Interviewer: A phenylalanine in a loop marks this site on a bacterial TrmH family RNA methyltransferase, the target of a 63-residue minibinder.

The target sequence is: MRPGGRFMSSSRQRQVILRYNKERQRNILSQPGPNDFIIVLDGLKPGFNVAKIFRSADAFGAAAVHLVNVGTFDPAPAKGSFRKVPAVFHDNFACCHTQLTSAGYSLFALAPEATSSLTDICLPRKCAFVFGHEEFGHSFAISDYPDLQTLSIPQFGSVQSLNVSIAASIVMFEHVRQHPLESR

The starting binder is: DDEEQKQAIEAAITVFHILMKSNLTAKEKKYFFRLFRKVLDAMEEIKTEENIKFAEELLSKLS

The predicted pose of the binder on its target:
């Protein structure tokens, strides 16, 4: 039996890496979307959720996606959005926080125990929404960043927790709803 | 799968409640609900006839 698992897995992995590198290079030339929100992915698994979040970010016209210590992912589920929505890469959250606060963004960490619910908050025009690892949460202690607000998404149905790409899409939607381009 | 479809239903319910709490007109609420639904559909998160029917029921109740 040919070791087809190794070669096919190696060939498939090589295709992902080539596609990722190509799209990442093209991303350097991408332009911010018209809405002043940013999605921060803090240590997410480099899987389908990252690509899906790029697709939602493109659809909602996000200014950028910031990736904190997120590895190579397969951009195929993003359907070209990884070359359209500016991607900014950081080694740690402290660098990301400094860059975003210097640019005037208000930062909101998504957490189930939050000071504000998404349904009750008036979002600033310039928001950065921080999503942590699906299992381990944020890479930083929230208390280390006094300016960082926390935000929850209320749940009305039967799931225990929202998938991170769904949670990000709801938050993007709400920012667009509160700050529609037509009212500018 | 069943979990992905439950996630899509949960998202639609959450967005429905956000819109119902707003002071938007019925027309504006339906516009934003359709916008959100298009994004989830593009991500292939809402594919069953049951979820499509449920989303249409929510849409019809936005007033």
């Amino acid at each position: 039996m040919r070791p087809g698992g190794r070669f096919m897995s190696s060939s498939r992995q090589r295709q992902v890496i080539l596609r990722y590198n190509k799209e990442r290079q093209r991303n350097i030339l991408s332009q911010p979307g018209p809405n002043d929100f940013i999605i921060v992915l803090d240590g997410l698994k480099p899987g389908f959720n990252v690509a899906k979040i790029f697709r939602s970010a493109d659809a909602f016209g996000a200014a950028a996606v910031h990736l904190v210590n997120v590895g190579t992912f397969d951009p195929a589920p993003a359907k070209g959005s990884f070359r359209k929505v500016p991607a900014v890469f950081h080694d740690n959250f402290a660098c990301c926080h400094t860059q975003l606060t210097s640019a005037g963004y208000s930062l909101f960490a998504l957490a189930p125990e939050a000071t504000s619910s998404l349904t009750d908050i008036c979002l600033p025009r310039k928001c950065a929404f921080v999503f942590g690892h699906e299992e381990f949460g944020h890479s930083f202690a929230i208390s280390d960043y006094p300016d960082l607000q926390t935000l929850s998404i209320p749940q009305f149905g039967s799931v225990q927790s929202l998938n991170v790409s769904i949670a990000a899409s709801i938050v993007m939607f709400e920012h667009v709803r509160q700050h529609p381009l037509e009212s500018r | 799968d069943d979990e992905e479809q439950k996630q899509a239903i949960e998202a639609a319910i959450t967005v429905f409640h956000i819109l119902m709490k707003s002071n938007l007109t019925a027309k504006e609420k339906k516009y934003f609900f359709r916008l959100f639904r298009k994004v989830l559909d593009a991500m292939e998160e809402i594919k069953t006839e049951e979820n499509i029917k449920f989303a249409e029921e929510l849409l019809s109740k936005l007033s």

How do they meet?

Designer: Binder helix 1 lies along the target loop carrying F156, and helices 1 and 2 both rest on the target helix bearing I170, F173 and R177. All structures and outcomes here come from computation, not experiment.

Interviewer: Would V15Y+K21H bind better or worse than the starting design?

Designer: Far worse, by prediction. In helix 1, V15 rests against target F173 and K21 forms a salt bridge with target D120. The variant has no reliable placement. Tyrosine may be too bulky, or the charge pair may matter. The starting design remains the current lead.

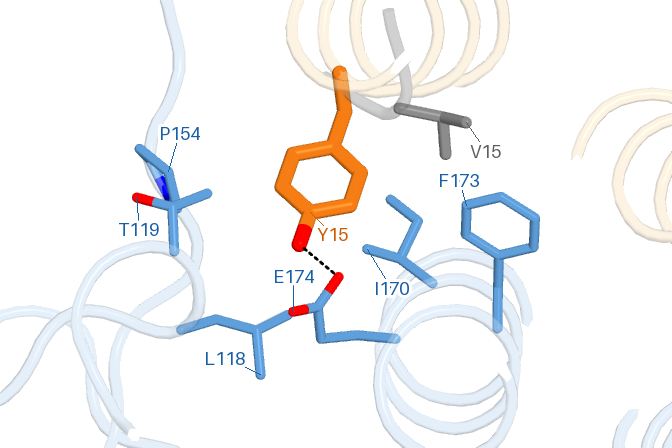
V15Y is shown near target I170, F173 and E174, with the old side chain gray, the new one orange and target residues blue. These views use one predicted model apiece and draw its polar contacts as dashes; a bond that most other predictions lack is treated as absent in the text.

Interviewer: How would you describe the impact of H17E?

Designer: Negligible in the model, so it isn't kept. Glutamate leans on target F156 as histidine does, although binder T14 loses its hydrogen bond to the backbone of target P154.

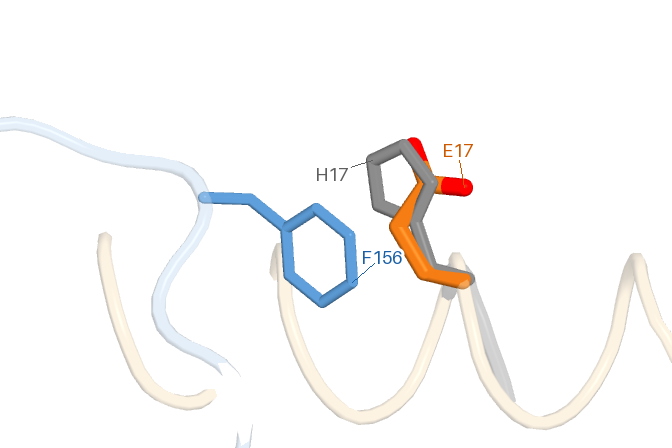
H17E is shown beside target F156.

Interviewer: Is T14L+F36V a gain, a loss or neutral?

Designer: A large predicted loss. Binder T14 touches target P154 and I170, while F36, in helix 2, covers target S169, I170 and F173. No convincing complex emerges afterward. Valine could leave a cavity, or leucine could fit poorly.

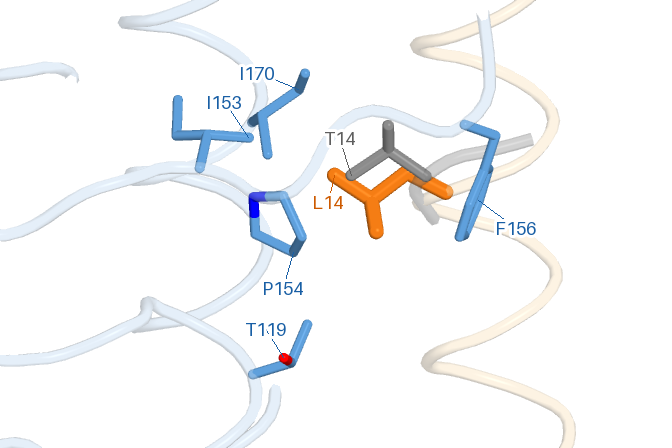
T14L is shown among target I153, P154, F156 and I170.

Interviewer: Does F32Y make the binder less effective?

Designer: No, it is modelled as about equally effective, and is set aside. Either ring in helix 2 lies against target F173 and R177, suggesting room for the hydroxyl but little use for it.

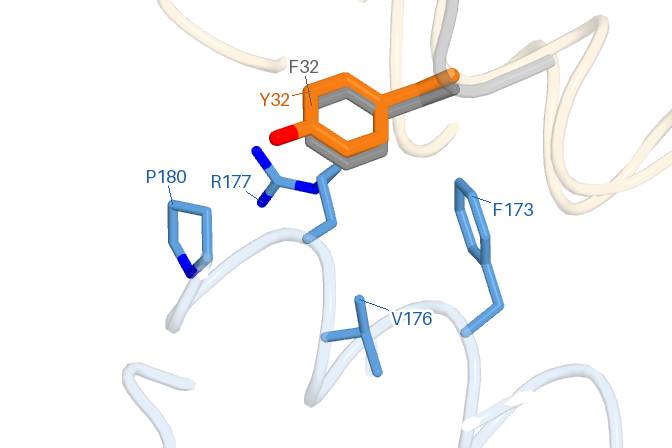
F32Y is shown with target F173, V176 and R177.

Interviewer: After T14I+E28R, does binding go down?

Designer: No, predicted binding goes up, and this becomes the current lead. I14 gives up threonine's hydrogen bond but nestles among target I153, Q155, F156, L162 and I170, a largely hydrophobic patch suited to isoleucine. In helix 2, E28 has no stable partner, while R28 grazes target P180 and E182. Either replacement could contribute.

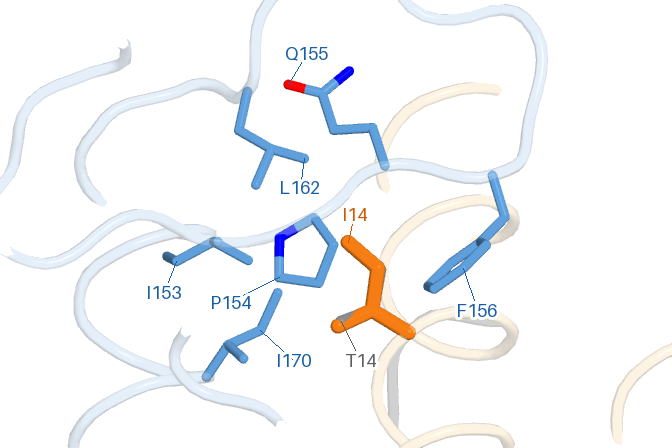
T14I is shown among target I153, F156, L162 and I170.

Interviewer: Would A11Y+E45K bind better or worse than the current lead?

Designer: Far worse, the prediction says, with no dependable binding position. Binder A11 sits against target I170, where tyrosine may not fit. E45, in a binder loop, pairs with target K52, so lysine could turn attraction into repulsion.

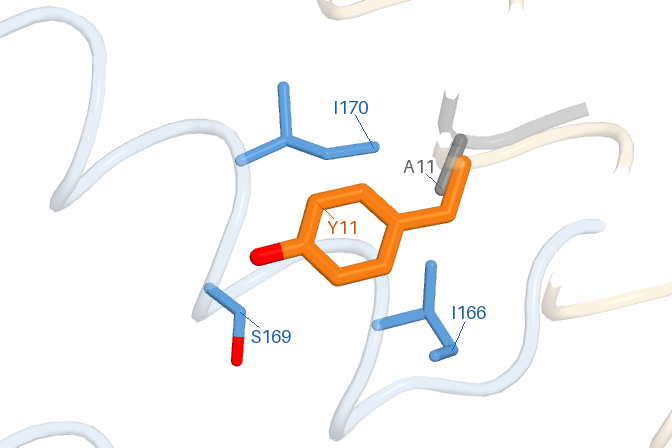
A11Y is shown near target I166, S169 and I170.

Interviewer: What impact does R37M have?

Designer: A positive one in the model, so it joins the current lead. Neither residue at this helix 2 position makes lasting contact with the target. Binder M43 gains contact with target S165, but the contacts don't clearly explain the improvement.

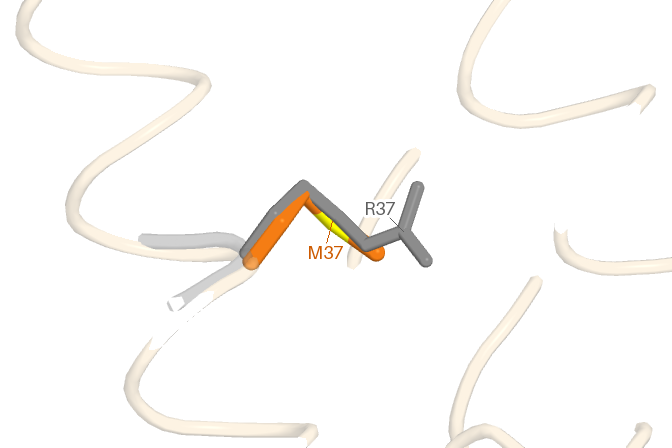
R37M is shown with no target residue close enough to draw.

Interviewer: Would you label I9L+F32Y a gain, a loss or neutral?

Designer: Neutral, as computed, and neither is retained. Binder position 9 makes no steady contact either way, and Y32 preserves the packing against target F173 and R177.

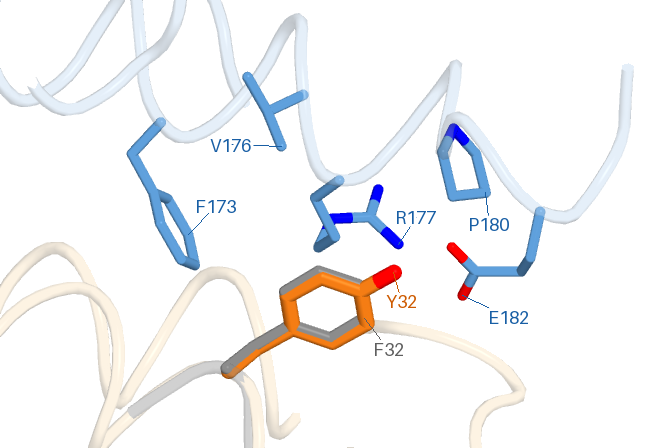
F32Y is shown near target F173, R177 and E182.

Interviewer: Does I13A render the binder less effective?

Designer: No, expected binding is similar, and I13 stays. Isoleucine in helix 1 presses on target F156, which alanine only brushes. Binder E10 loses packing against target G157 but gains hydrogen bonds to target S158, and binder Q7 reaches target V159, which may compensate.

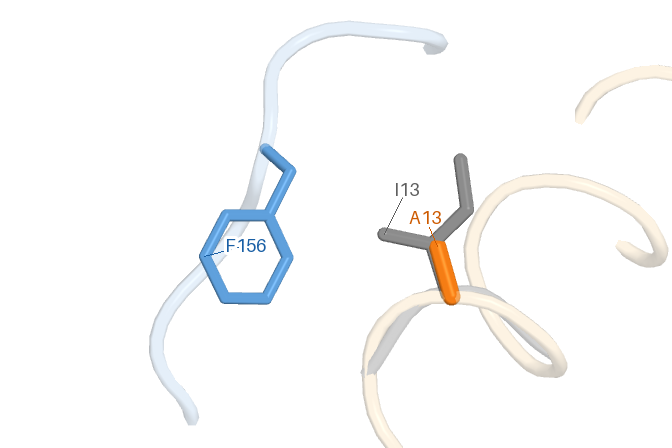
I13A is shown beside target F156.

Interviewer: With F36Y+M43Q, does binding drop?

Designer: No, it stays about level in the prediction, so the current lead stands. Y36 keeps the ring's contacts and adds a hydrogen bond to target S169. Q43 hydrogen-bonds to target S56 and still touches target R55, but lacks methionine's packing against target K52 and S165. Binder E4 also loses its salt bridge to target K52. The gains and losses may cancel.

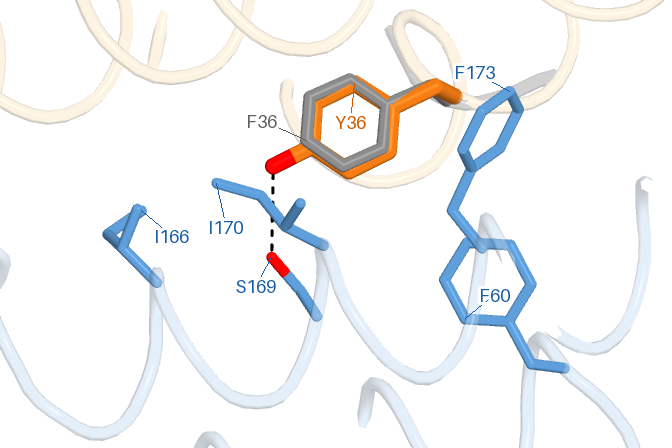
F36Y is shown with target S169, I170 and F173.

Interviewer: Would L19Y bind better or worse?

Designer: Far worse, according to the model. Leucine in helix 1 fits against target F173 and R177, whereas the variant cannot be placed with confidence. This lone replacement suggests there is too little room for a rigid, hydroxyl-tipped ring.

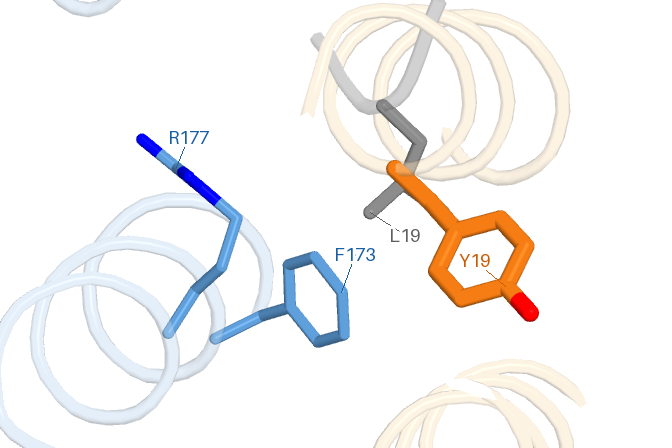
L19Y is shown beside target F173 and R177.

Interviewer: How would you describe F32Y alone on the current lead?

Designer: Its predicted effect is again negligible, and F32 stays. Both rings meet target F173 and R177, so the shared aromatic face is probably what counts.

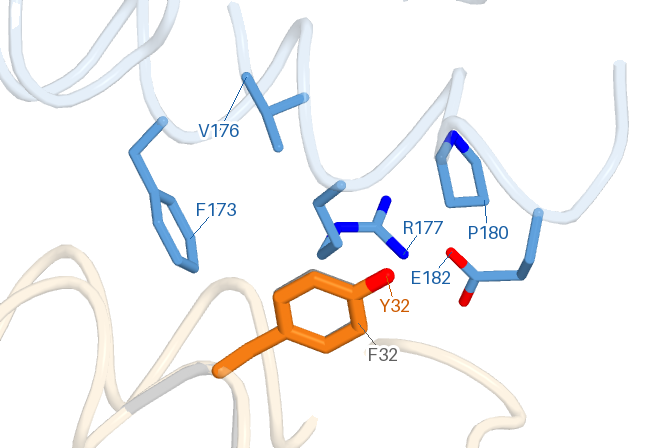
F32Y is shown with target F173, R177 and P180.

Interviewer: Gain, loss or neutral for A42L?

Designer: Neutral by computation, and not adopted. Alanine in helix 2 scarcely reaches target R55. Leucine lies against it and adds a hydrogen bond from its own backbone, so extra contact need not mean improvement.

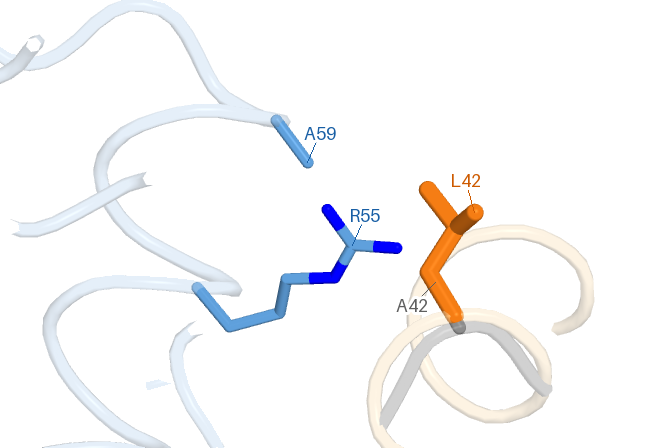
A42L is shown near target R55 and A59.

Interviewer: Does K6H+Q7M make the binder less effective?

Designer: Yes, predicted binding is weaker. Position 6 in helix 1 just skims target V159 either way. Binder Q7 hydrogen-bonds to the backbone of target S161 and N163. Methionine touches target V159, L162 and N163 but lacks the amide for those bonds, which plausibly explains the loss.

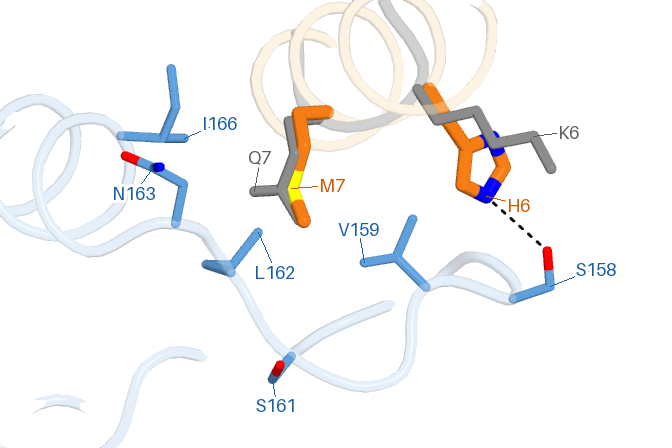
K6H+Q7M is shown near target V159, S161, L162 and N163.

Interviewer: After V15A, does binding fall?

Designer: No, it holds about level in the model, and V15 remains. Alanine still touches target F173, though binder E10 and F36 lose contact with target Q155 and S169, respectively. A small side chain seems sufficient.

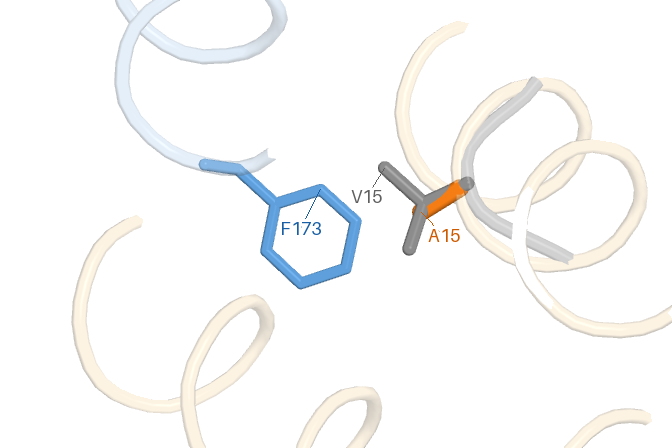
V15A is shown beside target F173.

Interviewer: Would R28K bind better or worse?

Designer: Neither; the prediction is about the same, and R28 stays. In the current lead, arginine forms a salt bridge with target E182, while lysine finds no regular partner. That bridge appears dispensable.

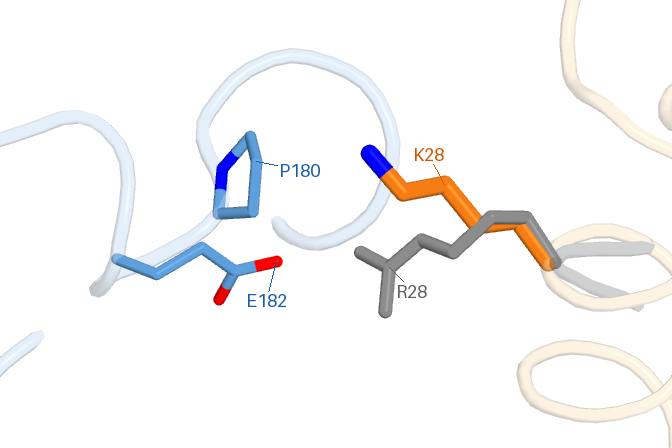
R28K is shown near target P180 and E182.

Interviewer: What is the impact of R28N+F32R?

Designer: Strongly negative, as predicted. Neither new residue holds on to the target, so the bridge to target E182 and the ring's packing against target F173 and R177 disappear. Binder L19 and L24 also lose target R177. Since R28K sheds the bridge harmlessly, F32R is the likelier cause, perhaps because it puts a positive charge beside target R177 in place of a ring.

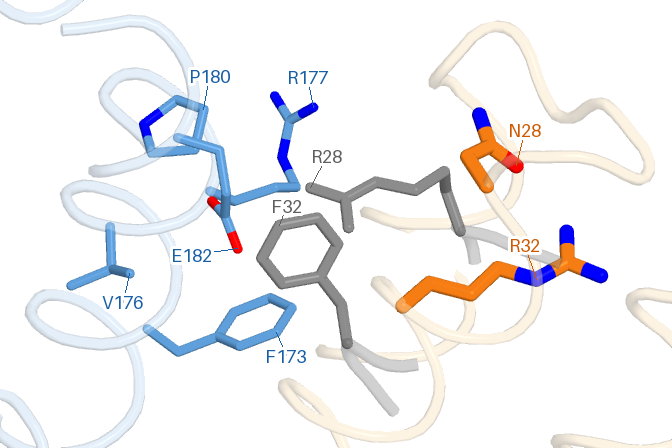
R28N+F32R is shown with target F173, R177 and E182.

Interviewer: Which design is best overall?

Designer: The one carrying T14I+E28R+R37M, predicted to bind far better than the start.

Its sequence is: DDEEQKQAIEAAIIVFHILMKSNLTAKRKKYFFRLFMKVLDAMEEIKTEENIKFAEELLSKLS

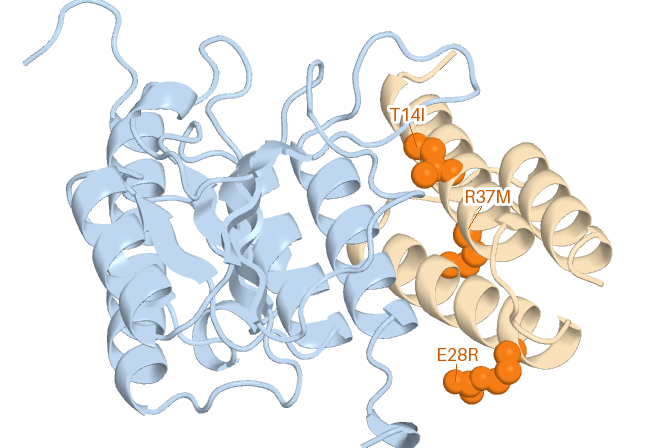
The final complex is shown with the target pale blue, the binder pale orange and side chains that differ from the start as orange spheres.

Interviewer: What does this target want from a binder?

Designer: The predictions favor a closely fitted hydrophobic face over target I170, F173 and R177. On the binder, that means small residues at 11 and 15, leucine at 19, and phenylalanine or tyrosine at 32 and 36. Along the target's F156 loop, they favor binder I14 for packing, with Q7 and E10 supplying hydrogen bonds to the backbone. They also favor binder M37, for unclear reasons, while positions 13, 17, 28 and 42 show some tolerance.

They argue against tyrosine at binder position 19. Less certainly, because these replacements come in pairs, they disfavor tyrosine at 11 or 15, leucine at 14, losing the ring at 32 or 36, losing the amide at 7, and breaking the salt bridges to target D120 and K52 from binder K21 and E45.